The target is a plasmid protein from Enterobacterales. Its binding site combines helical surfaces with a largely hydrophobic loop.

Target sequence: MKKVENSLLIMVAILILSGCKEEVKSYAWYSEHQEETYQTYKKCKEKGEGGNNCNNAYRAAVNFSNELLYPKEVSDKFTALLK

Starting antibody Fv: VH: QVQLQQSDAELVKPGASVKISCKASGYTFTNYHMHWAKQKPEQGLEWIGYIAPSSGSTKYNEKFKGKATLTADKSSSTAYMQLNSLTSEDSAVYFCKRSPMAHWGQGTTLTVSS VL: DIQMTQSPASLSVSVGETVTITCRASENINNNLAWYQQKQGKSPQLLVYAADNLADGVPSRFSGSGSGTQYSLKINSLQSEDFGSYYCQHYYVFPLTFGGGTRLEIK

Modelled complex:
């Protein structure tokens, strides 16, 4: 009984720690967070990663590179990132 | 949390000028254009223009050139719109709005009345 | 200038019905389109951006669709809190322009 209860507590702790993995953010969320978008897509590009989080960051980065919508300092930074 | 707090309603006489403020918080003020829009009672929305607070660069709808002047103060994170030579046609609610994932100010009602 | 033609101008419907509002651009706007909801006496609130992306916190009964020059906002299973005015706006080139609006009234 004690060993089974201790093993259950350890498994719960492991599940809690696994639940602390990097959260997937929406395209809408990235559109509100320029620095996080930049860093996330930079990592995705460097590692050749895909998936929803990277795709969402990419779409937001493309939007931030639009000089009609964002100041030149922002649009130039993201244009450079996307090349 | 992004907030755009606009100045209070204004009641003014024809020929006067007003300056409406829009104080931004919850984001980096210089990372976004600040747009302004006009909404007359029972009518739709019109885009006035934007300012890039980082540089002071502006773009205006041709309809509002000479009527509106957009400025920004980076130190207070506040955008301003001055409206000149007011007539009853300028009576409206004016909004500031952050582009393009739009956060809107609460609106400032301008009444131009003799 | 790109003109946005929005229809219908007004609509009176019952709770639970499905509503479709359309917005036609005079030129291709390449999905650079937003939808806003404005309740009486309030500022507009973003519902949809990039034609079909739902803003955070917007109920899933709202959806956007379309491409090129023709776009739609759909509200499934209308709720009483959905009445108000709806506007489309393009952000493709300057000047930015809005549709004329749709007043949605609940019977």
């Amino acid at each position: 009984m004690k060993k089974v209860e201790n093993s259950l507590l350890i498994m719960v702790a492991i599940l809690i720690l696994s639940g602390c993995k990097e959260e997937v953010k929406s395209y809408a969320w990235y559109s509100e967070h320029q620095e996080e978008t930049y860093q996330t897509y930079k990592k995705c590009k460097e590692k050749g990663e895909g998936g929803n989080n990277c795709n969402n960051a990419y779409r937001a980065a493309v939007n931030f590179s639009n000089e009609l919508l964002y100041p030149k300092e922002v649009s130039d930074k993201f244009t450079a990132l996307l090349k | 949390q992004v907030q755009l707090q606009q100045s209070d309603a204004e009641l003014v006489k024809p020929g006067a000028s007003v300056k409406i403020s829009c104080k931004a918080s919850g984001y980096t003020f210089t990372n976004y254009h600040m747009h302004w829009a006009k909404q007359k009672p029972e009518q739709g929305l019109e885009w006035i223009g934007y300012i890039a607070p980082s540089s002071g660069s502006t773009k205006y709808n041709e309809k509002f050139k000479g009527k509106a002047t957009l400025t920004a103060d980076k130190s207070s994170s506040t955008a301003y719109m001055q409206l000149n030579s007011l007539t009853s046609e300028d009576s409206a609610v004016y909004f500031c709005k952050r582009s393009p994932m739009a956060h809107w100010g609460q609106g400032t009602t301008l009444t131009v009345s003799s | 200038d790109i003109q946005m033609t929005q229809s219908p101008a007004s609509l009176s419907v019952s709770v639970g019905e499905t509503v479709t509002i359309t917005c036609r651009a005079s030129e291709n706007i390449n999905n650079n389109l937003a939808w806003y909801q404005q309740k009486q006496g309030k500022s507009p609130q973003l519902l949809v951006y990039a034609a079909d992306n739902l803003a955070d916190g917007v109920p899933s009964r709202f959806s956007g669709s379309g491409s090129g020059t023709q776009y739609s906002l759909k509200i499934n299973s209308l709720q009483s809190e959905d009445f108000g005015s709806y506007y489309c706006q393009h952000y493709y080139v300057f000047p930015l322009t809005f549709g004329g609006g749709t007043r949605l009234e609940i019977k």

All structures and binding effects described here are computed, not measured. Binder residues are marked HC (heavy chain) or LC (light chain) and numbered sequentially along each chain, without an antibody numbering scheme. Unmarked residues belong to the target.

Initially, the heavy chain meets helical Glu32 and Gln34, the light chain meets Tyr27, Ala28 and Arg59, and both contact the loop stretch from Leu68 to Pro71.

## Candidate 1: HC Thr30

How does HC p.Thr30Ser affect complex formation?

Result: Complex formation is predicted to be essentially unaffected, and the starting design remains the incumbent, the best so far. Either residue at this CDR-H1 position only grazes Pro71, so threonine's methyl group seems dispensable. Elsewhere, HC Pro100 loses contact with Leu69 and LC Tyr49 stops packing against Ala28, without evident cost.

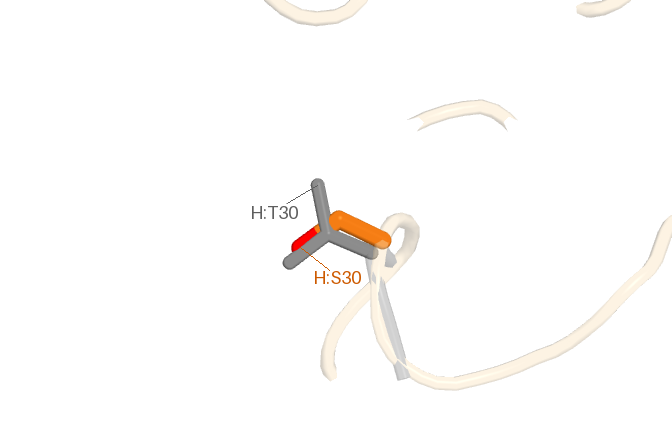
HC p.Thr30Ser, with the old side chain gray and the new orange; target residues, otherwise blue, are too distant to appear. Here and below, any dashes link polar atoms that lie close in one sampled model; the description keeps to bonds found in a majority of the models.

## Candidate 2: HC Met101

Should HC p.Met101Asn be considered a downgrade from the incumbent?

Result: No, it is predicted to be a lateral move, and the incumbent stays. Methionine in CDR-H3 rests against Ser31, while the shorter, polar asparagine finds no lasting partner. That contact apparently contributes little.

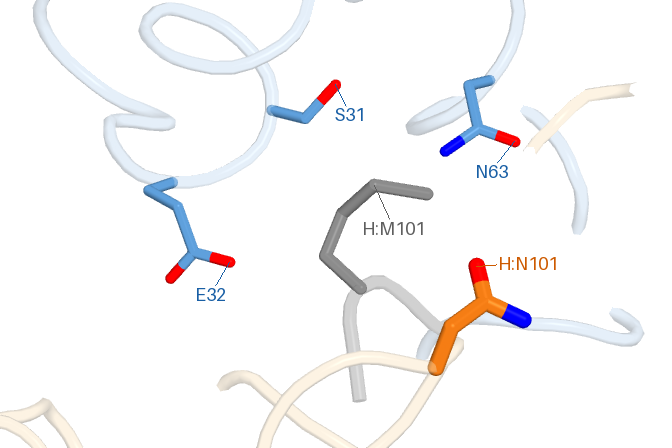
HC p.Met101Asn beside Ser31, Glu32 and Asn63.

## Candidate 3: HC Pro100

With HC p.Pro100Val, would the binder hold the target more firmly?

Result: No, a less firm hold is predicted, and the swap is dropped. Proline lies against Leu69 and Tyr70, and its ring may keep CDR-H3 suitably shaped. The valine variant cannot be placed reliably on the target, so this explanation is tentative.

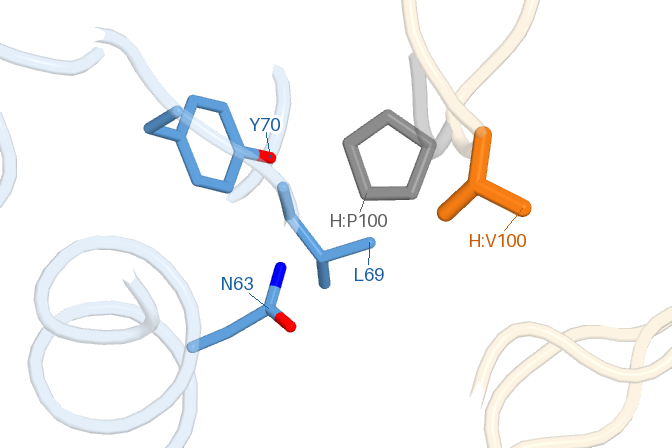
HC p.Pro100Val with Asn63, Leu69 and Tyr70.

## Candidate 4: LC Tyr49

Does LC p.Tyr49Phe impair binding?

Result: No, predicted binding improves greatly, and this candidate becomes the incumbent. The framework ring still covers Tyr27 and Ala28, but removing its hydroxyl ends a hydrogen bond to the Ala28 backbone. HC His33 also loses its bond to the Tyr70 backbone. These losses do not explain the gain. Possibly, burying the hydroxyl costs more than its hydrogen bond repays.

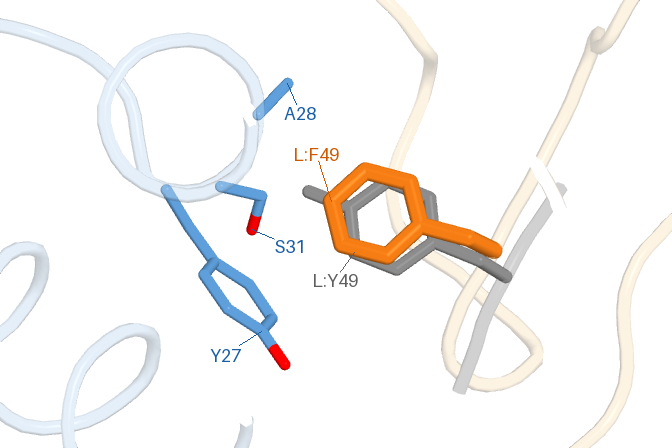
LC p.Tyr49Phe beside Tyr27, Ala28 and Ser31.

## Candidate 5: HC Ser99

What does HC p.Ser99Arg do to complex formation?

Result: Complex formation is predicted to be strongly disfavoured, so serine stays. In the incumbent, this CDR-H3 serine only brushes Leu69, and arginine does no more, although HC Met101 gains contact with Glu32. The contacts leave the penalty unexplained, but a long, charged side chain may be hard to accommodate beside the hydrophobic loop.

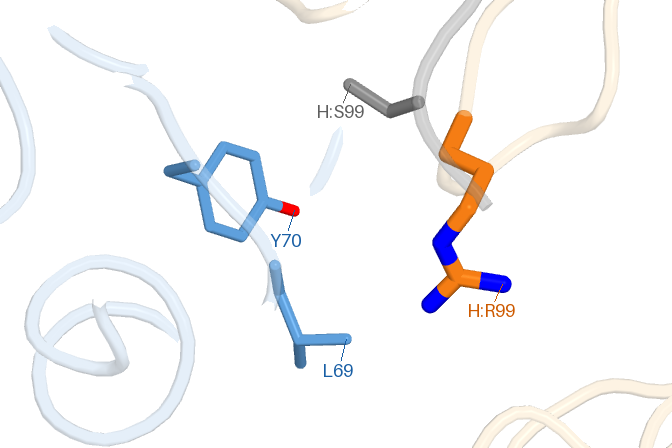
HC p.Ser99Arg with Leu69 and Tyr70.

## Candidate 6: HC His33

Is HC p.His33Phe a downgrade from the incumbent?

Result: No, it is a predicted upgrade and is carried forward. In the incumbent, this CDR-H1 histidine hydrogen-bonds to the Leu69 backbone and sits against Leu69, Tyr70 and Pro71. Phenylalanine gives up the bond but keeps those neighbours, whose hydrophobic surfaces probably suit a nonpolar ring better.

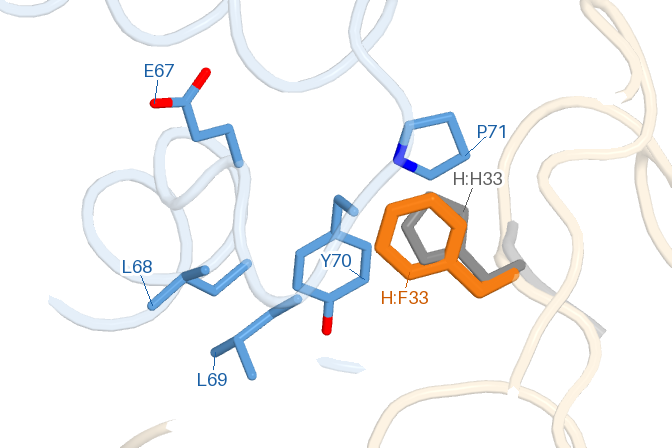
HC p.His33Phe alongside the target stretch from Glu67 to Pro71.

## Candidate 7: HC Tyr32

Would HC p.Tyr32Gln give the binder a firmer hold?

Result: No, the predicted hold is far weaker, and the incumbent stands. The CDR-H1 tyrosine spans Gln34 and Tyr70, whereas glutamine keeps only Tyr70. HC His103 also loses its hydrogen bond and packing with Glu32, suggesting that the ring supports neighbouring contacts too.

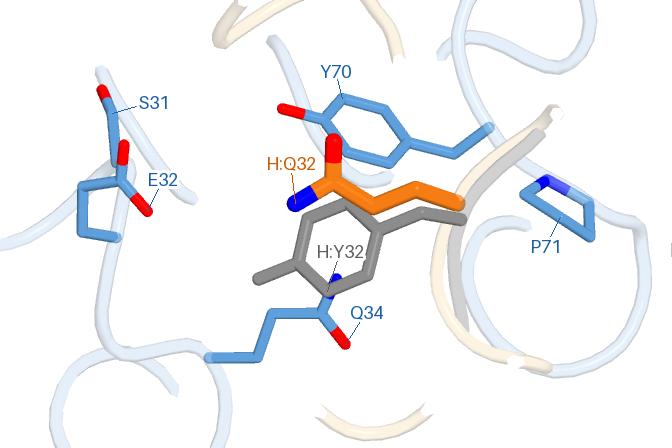
HC p.Tyr32Gln among target residues including Glu32, Gln34 and Tyr70.

## Candidate 8: LC Asp56

Does LC p.Asp56Asn weaken binding?

Result: No, predicted binding is about the same, and the swap is not kept. Aspartate in CDR-L2 skims Ser26, Ala28 and Trp29, while neutral asparagine settles against Ala28. Trading the charge for that packing appears to make little net difference.

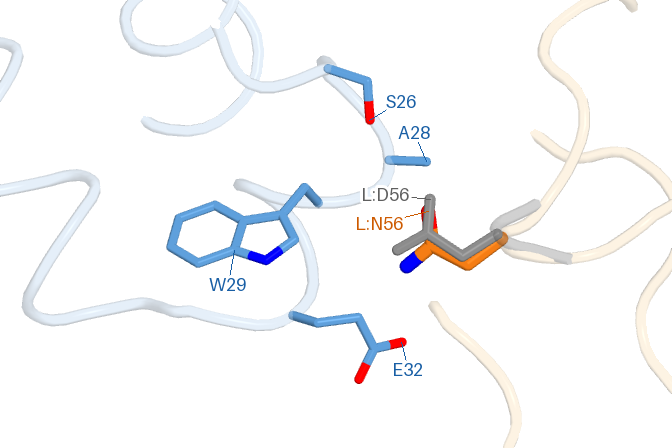
LC p.Asp56Asn with Ser26, Ala28, Trp29 and Glu32.

## Candidate 9: HC Tyr32

How does complex formation respond to HC p.Tyr32Met?

Result: It is predicted to be strongly disfavoured, and the incumbent is unchanged. Like glutamine, methionine keeps Tyr70 but loses Gln34, and HC His103 again parts from Glu32. Hydrophobicity alone seems insufficient, since a flexible chain cannot supply a ring's broad, rigid face.

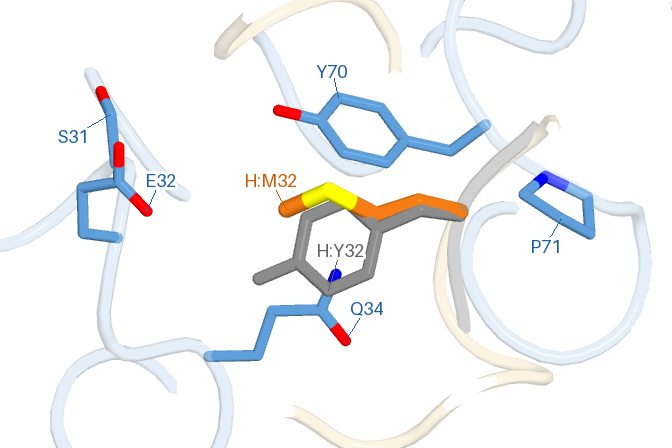
HC p.Tyr32Met with neighbours including Glu32, Gln34 and Tyr70.

## Candidate 10: HC Thr30

Should HC p.Thr30His count as a downgrade?

Result: No, the prediction is essentially a lateral move, so threonine stays. Both residues make only glancing contact with Pro71 and Glu73. Together with the serine result, this suggests a tolerant position at the interface rim.

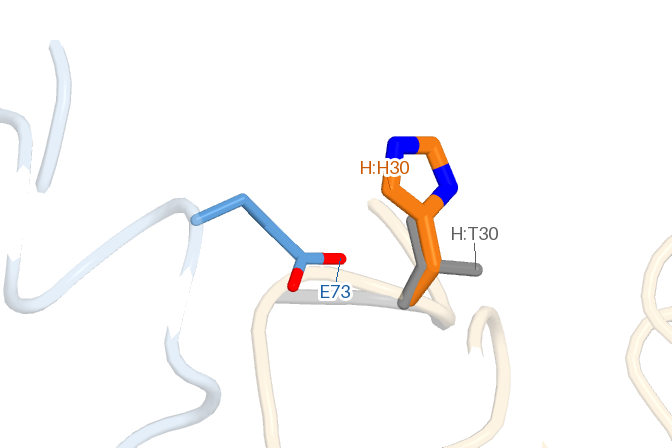
HC p.Thr30His near Glu73.

## Candidate 11: HC Tyr32

If it carried HC p.Tyr32Trp, would the binder hold on more firmly?

Result: Yes, a firmer hold is predicted, and this candidate becomes the incumbent. Tryptophan preserves tyrosine's contacts with Gln34 and Tyr70 and also reaches Glu32 and Phe64. Its larger ring system probably fills the space between helix and loop more completely.

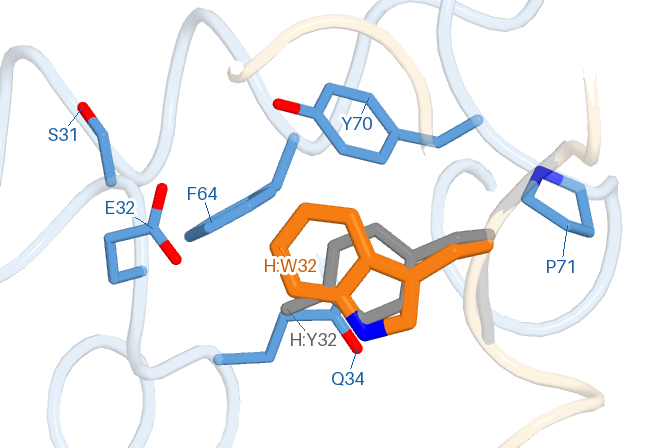
HC p.Tyr32Trp among target residues including Glu32, Gln34, Phe64 and Tyr70.

## Candidate 12: LC Ala50

Does LC p.Ala50Pro impair binding?

Result: Yes, binding is predicted to suffer, and alanine stays. Proline presses against Tyr27, which the CDR-L2 alanine hardly reaches, but adjacent LC Phe49 loses contact with Ala28. Proline's constrained backbone may shift that neighbour, outweighing the new packing.

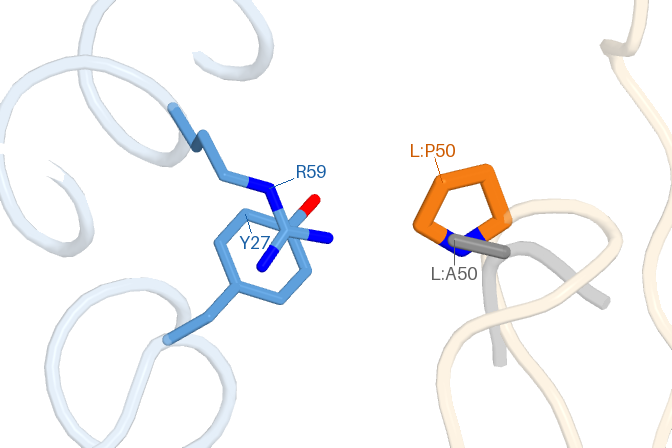
LC p.Ala50Pro beside Tyr27 and Arg59.

## Candidate 13: LC Phe94

What effect does LC p.Phe94Gln have on complex formation?

Result: Little change is predicted, and the incumbent remains. The CDR-L3 phenylalanine leans on Leu68, while glutamine merely grazes it. This hydrophobic contact seems to carry little weight.

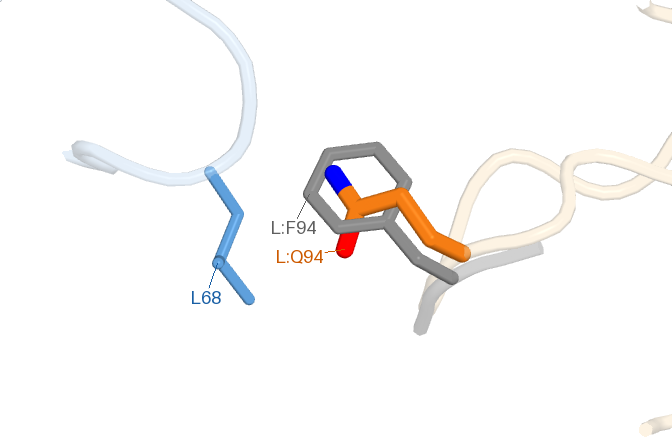
LC p.Phe94Gln with Leu68.

## Candidate 14: LC Phe94

Would LC p.Phe94Pro be a step down from the incumbent?

Result: No, it is a predicted sideways step and is not adopted. Proline gives up the Leu68 packing and makes no persistent target contact, strengthening the inference that this ring is optional.

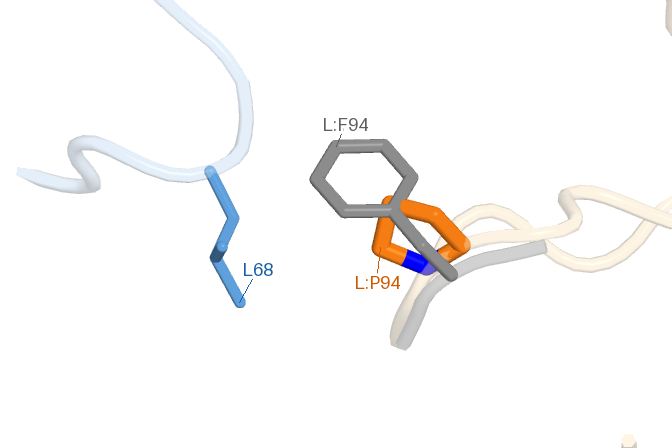
LC p.Phe94Pro with Leu68.

## Candidate 15: HC Trp32

Would the binder grip more firmly with HC p.Trp32Phe?

Result: No, a weaker grip is predicted, and tryptophan stays. Phenylalanine retains Gln34 and Tyr70 but loses Glu32 and Phe64, and the backbone hydrogen bond between HC Asn31 and Gln34 disappears. Ring size appears to matter here as well as aromatic character.

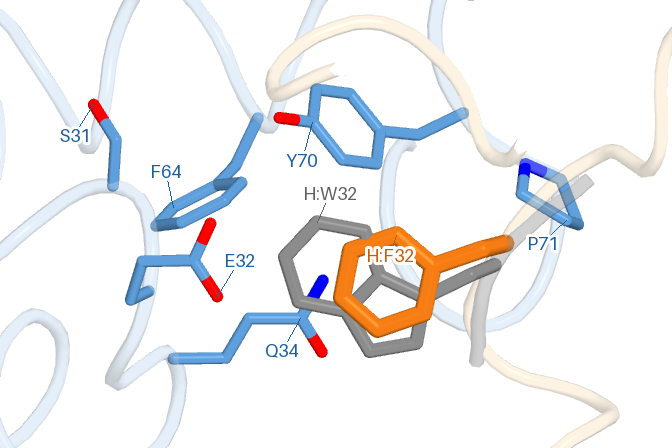
HC p.Trp32Phe with neighbours including Glu32, Gln34, Phe64 and Tyr70.

## What this target wants

The best design combines LC p.Tyr49Phe, HC p.His33Phe and HC p.Tyr32Trp. It is predicted to bind far better than the start, and its interface is modelled with confidence.

Final sequence: VH: QVQLQQSDAELVKPGASVKISCKASGYTFTNWFMHWAKQKPEQGLEWIGYIAPSSGSTKYNEKFKGKATLTADKSSSTAYMQLNSLTSEDSAVYFCKRSPMAHWGQGTTLTVSS VL: DIQMTQSPASLSVSVGETVTITCRASENINNNLAWYQQKQGKSPQLLVFAADNLADGVPSRFSGSGSGTQYSLKINSLQSEDFGSYYCQHYYVFPLTFGGGTRLEIK

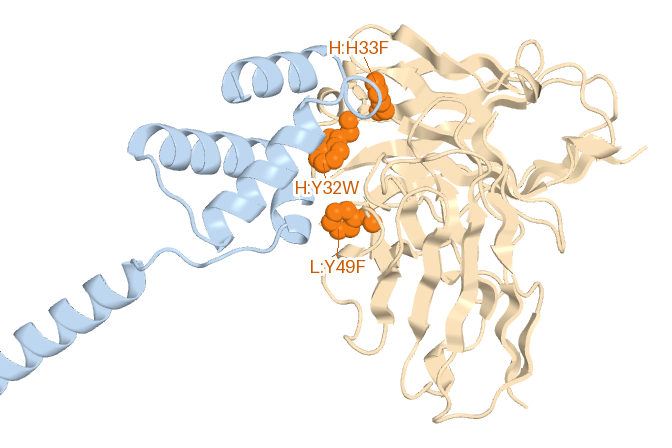
The final complex, with the target pale blue, the binder pale orange and side chains that differ from the start as orange spheres.

The predictions favour three aromatic anchors: a large ring at HC 32 spanning Glu32, Gln34, Phe64 and Tyr70, a nonpolar ring at HC 33 against Leu69 to Pro71, and a ring without a hydroxyl at LC 49 over Tyr27, Ala28 and Ser31.

Polar contacts surround them. HC Arg98 forms a salt bridge with Glu32, and hydrogen bonds join HC His103 to Glu32, HC Asn31 to Gln34 and LC Asn53 to Arg59, though no swap tests these directly. LC Asp56 bonds to Ser26 in the final model, yet asparagine does about as well in an earlier background. HC 30, HC 101 and LC 94 also tolerate the swaps tried.

The predictions favour keeping serine at HC 99, proline at HC 100 and alanine at LC 50 over arginine, valine and proline respectively. They weigh most heavily against that arginine and against flexible, nonaromatic side chains at HC 32.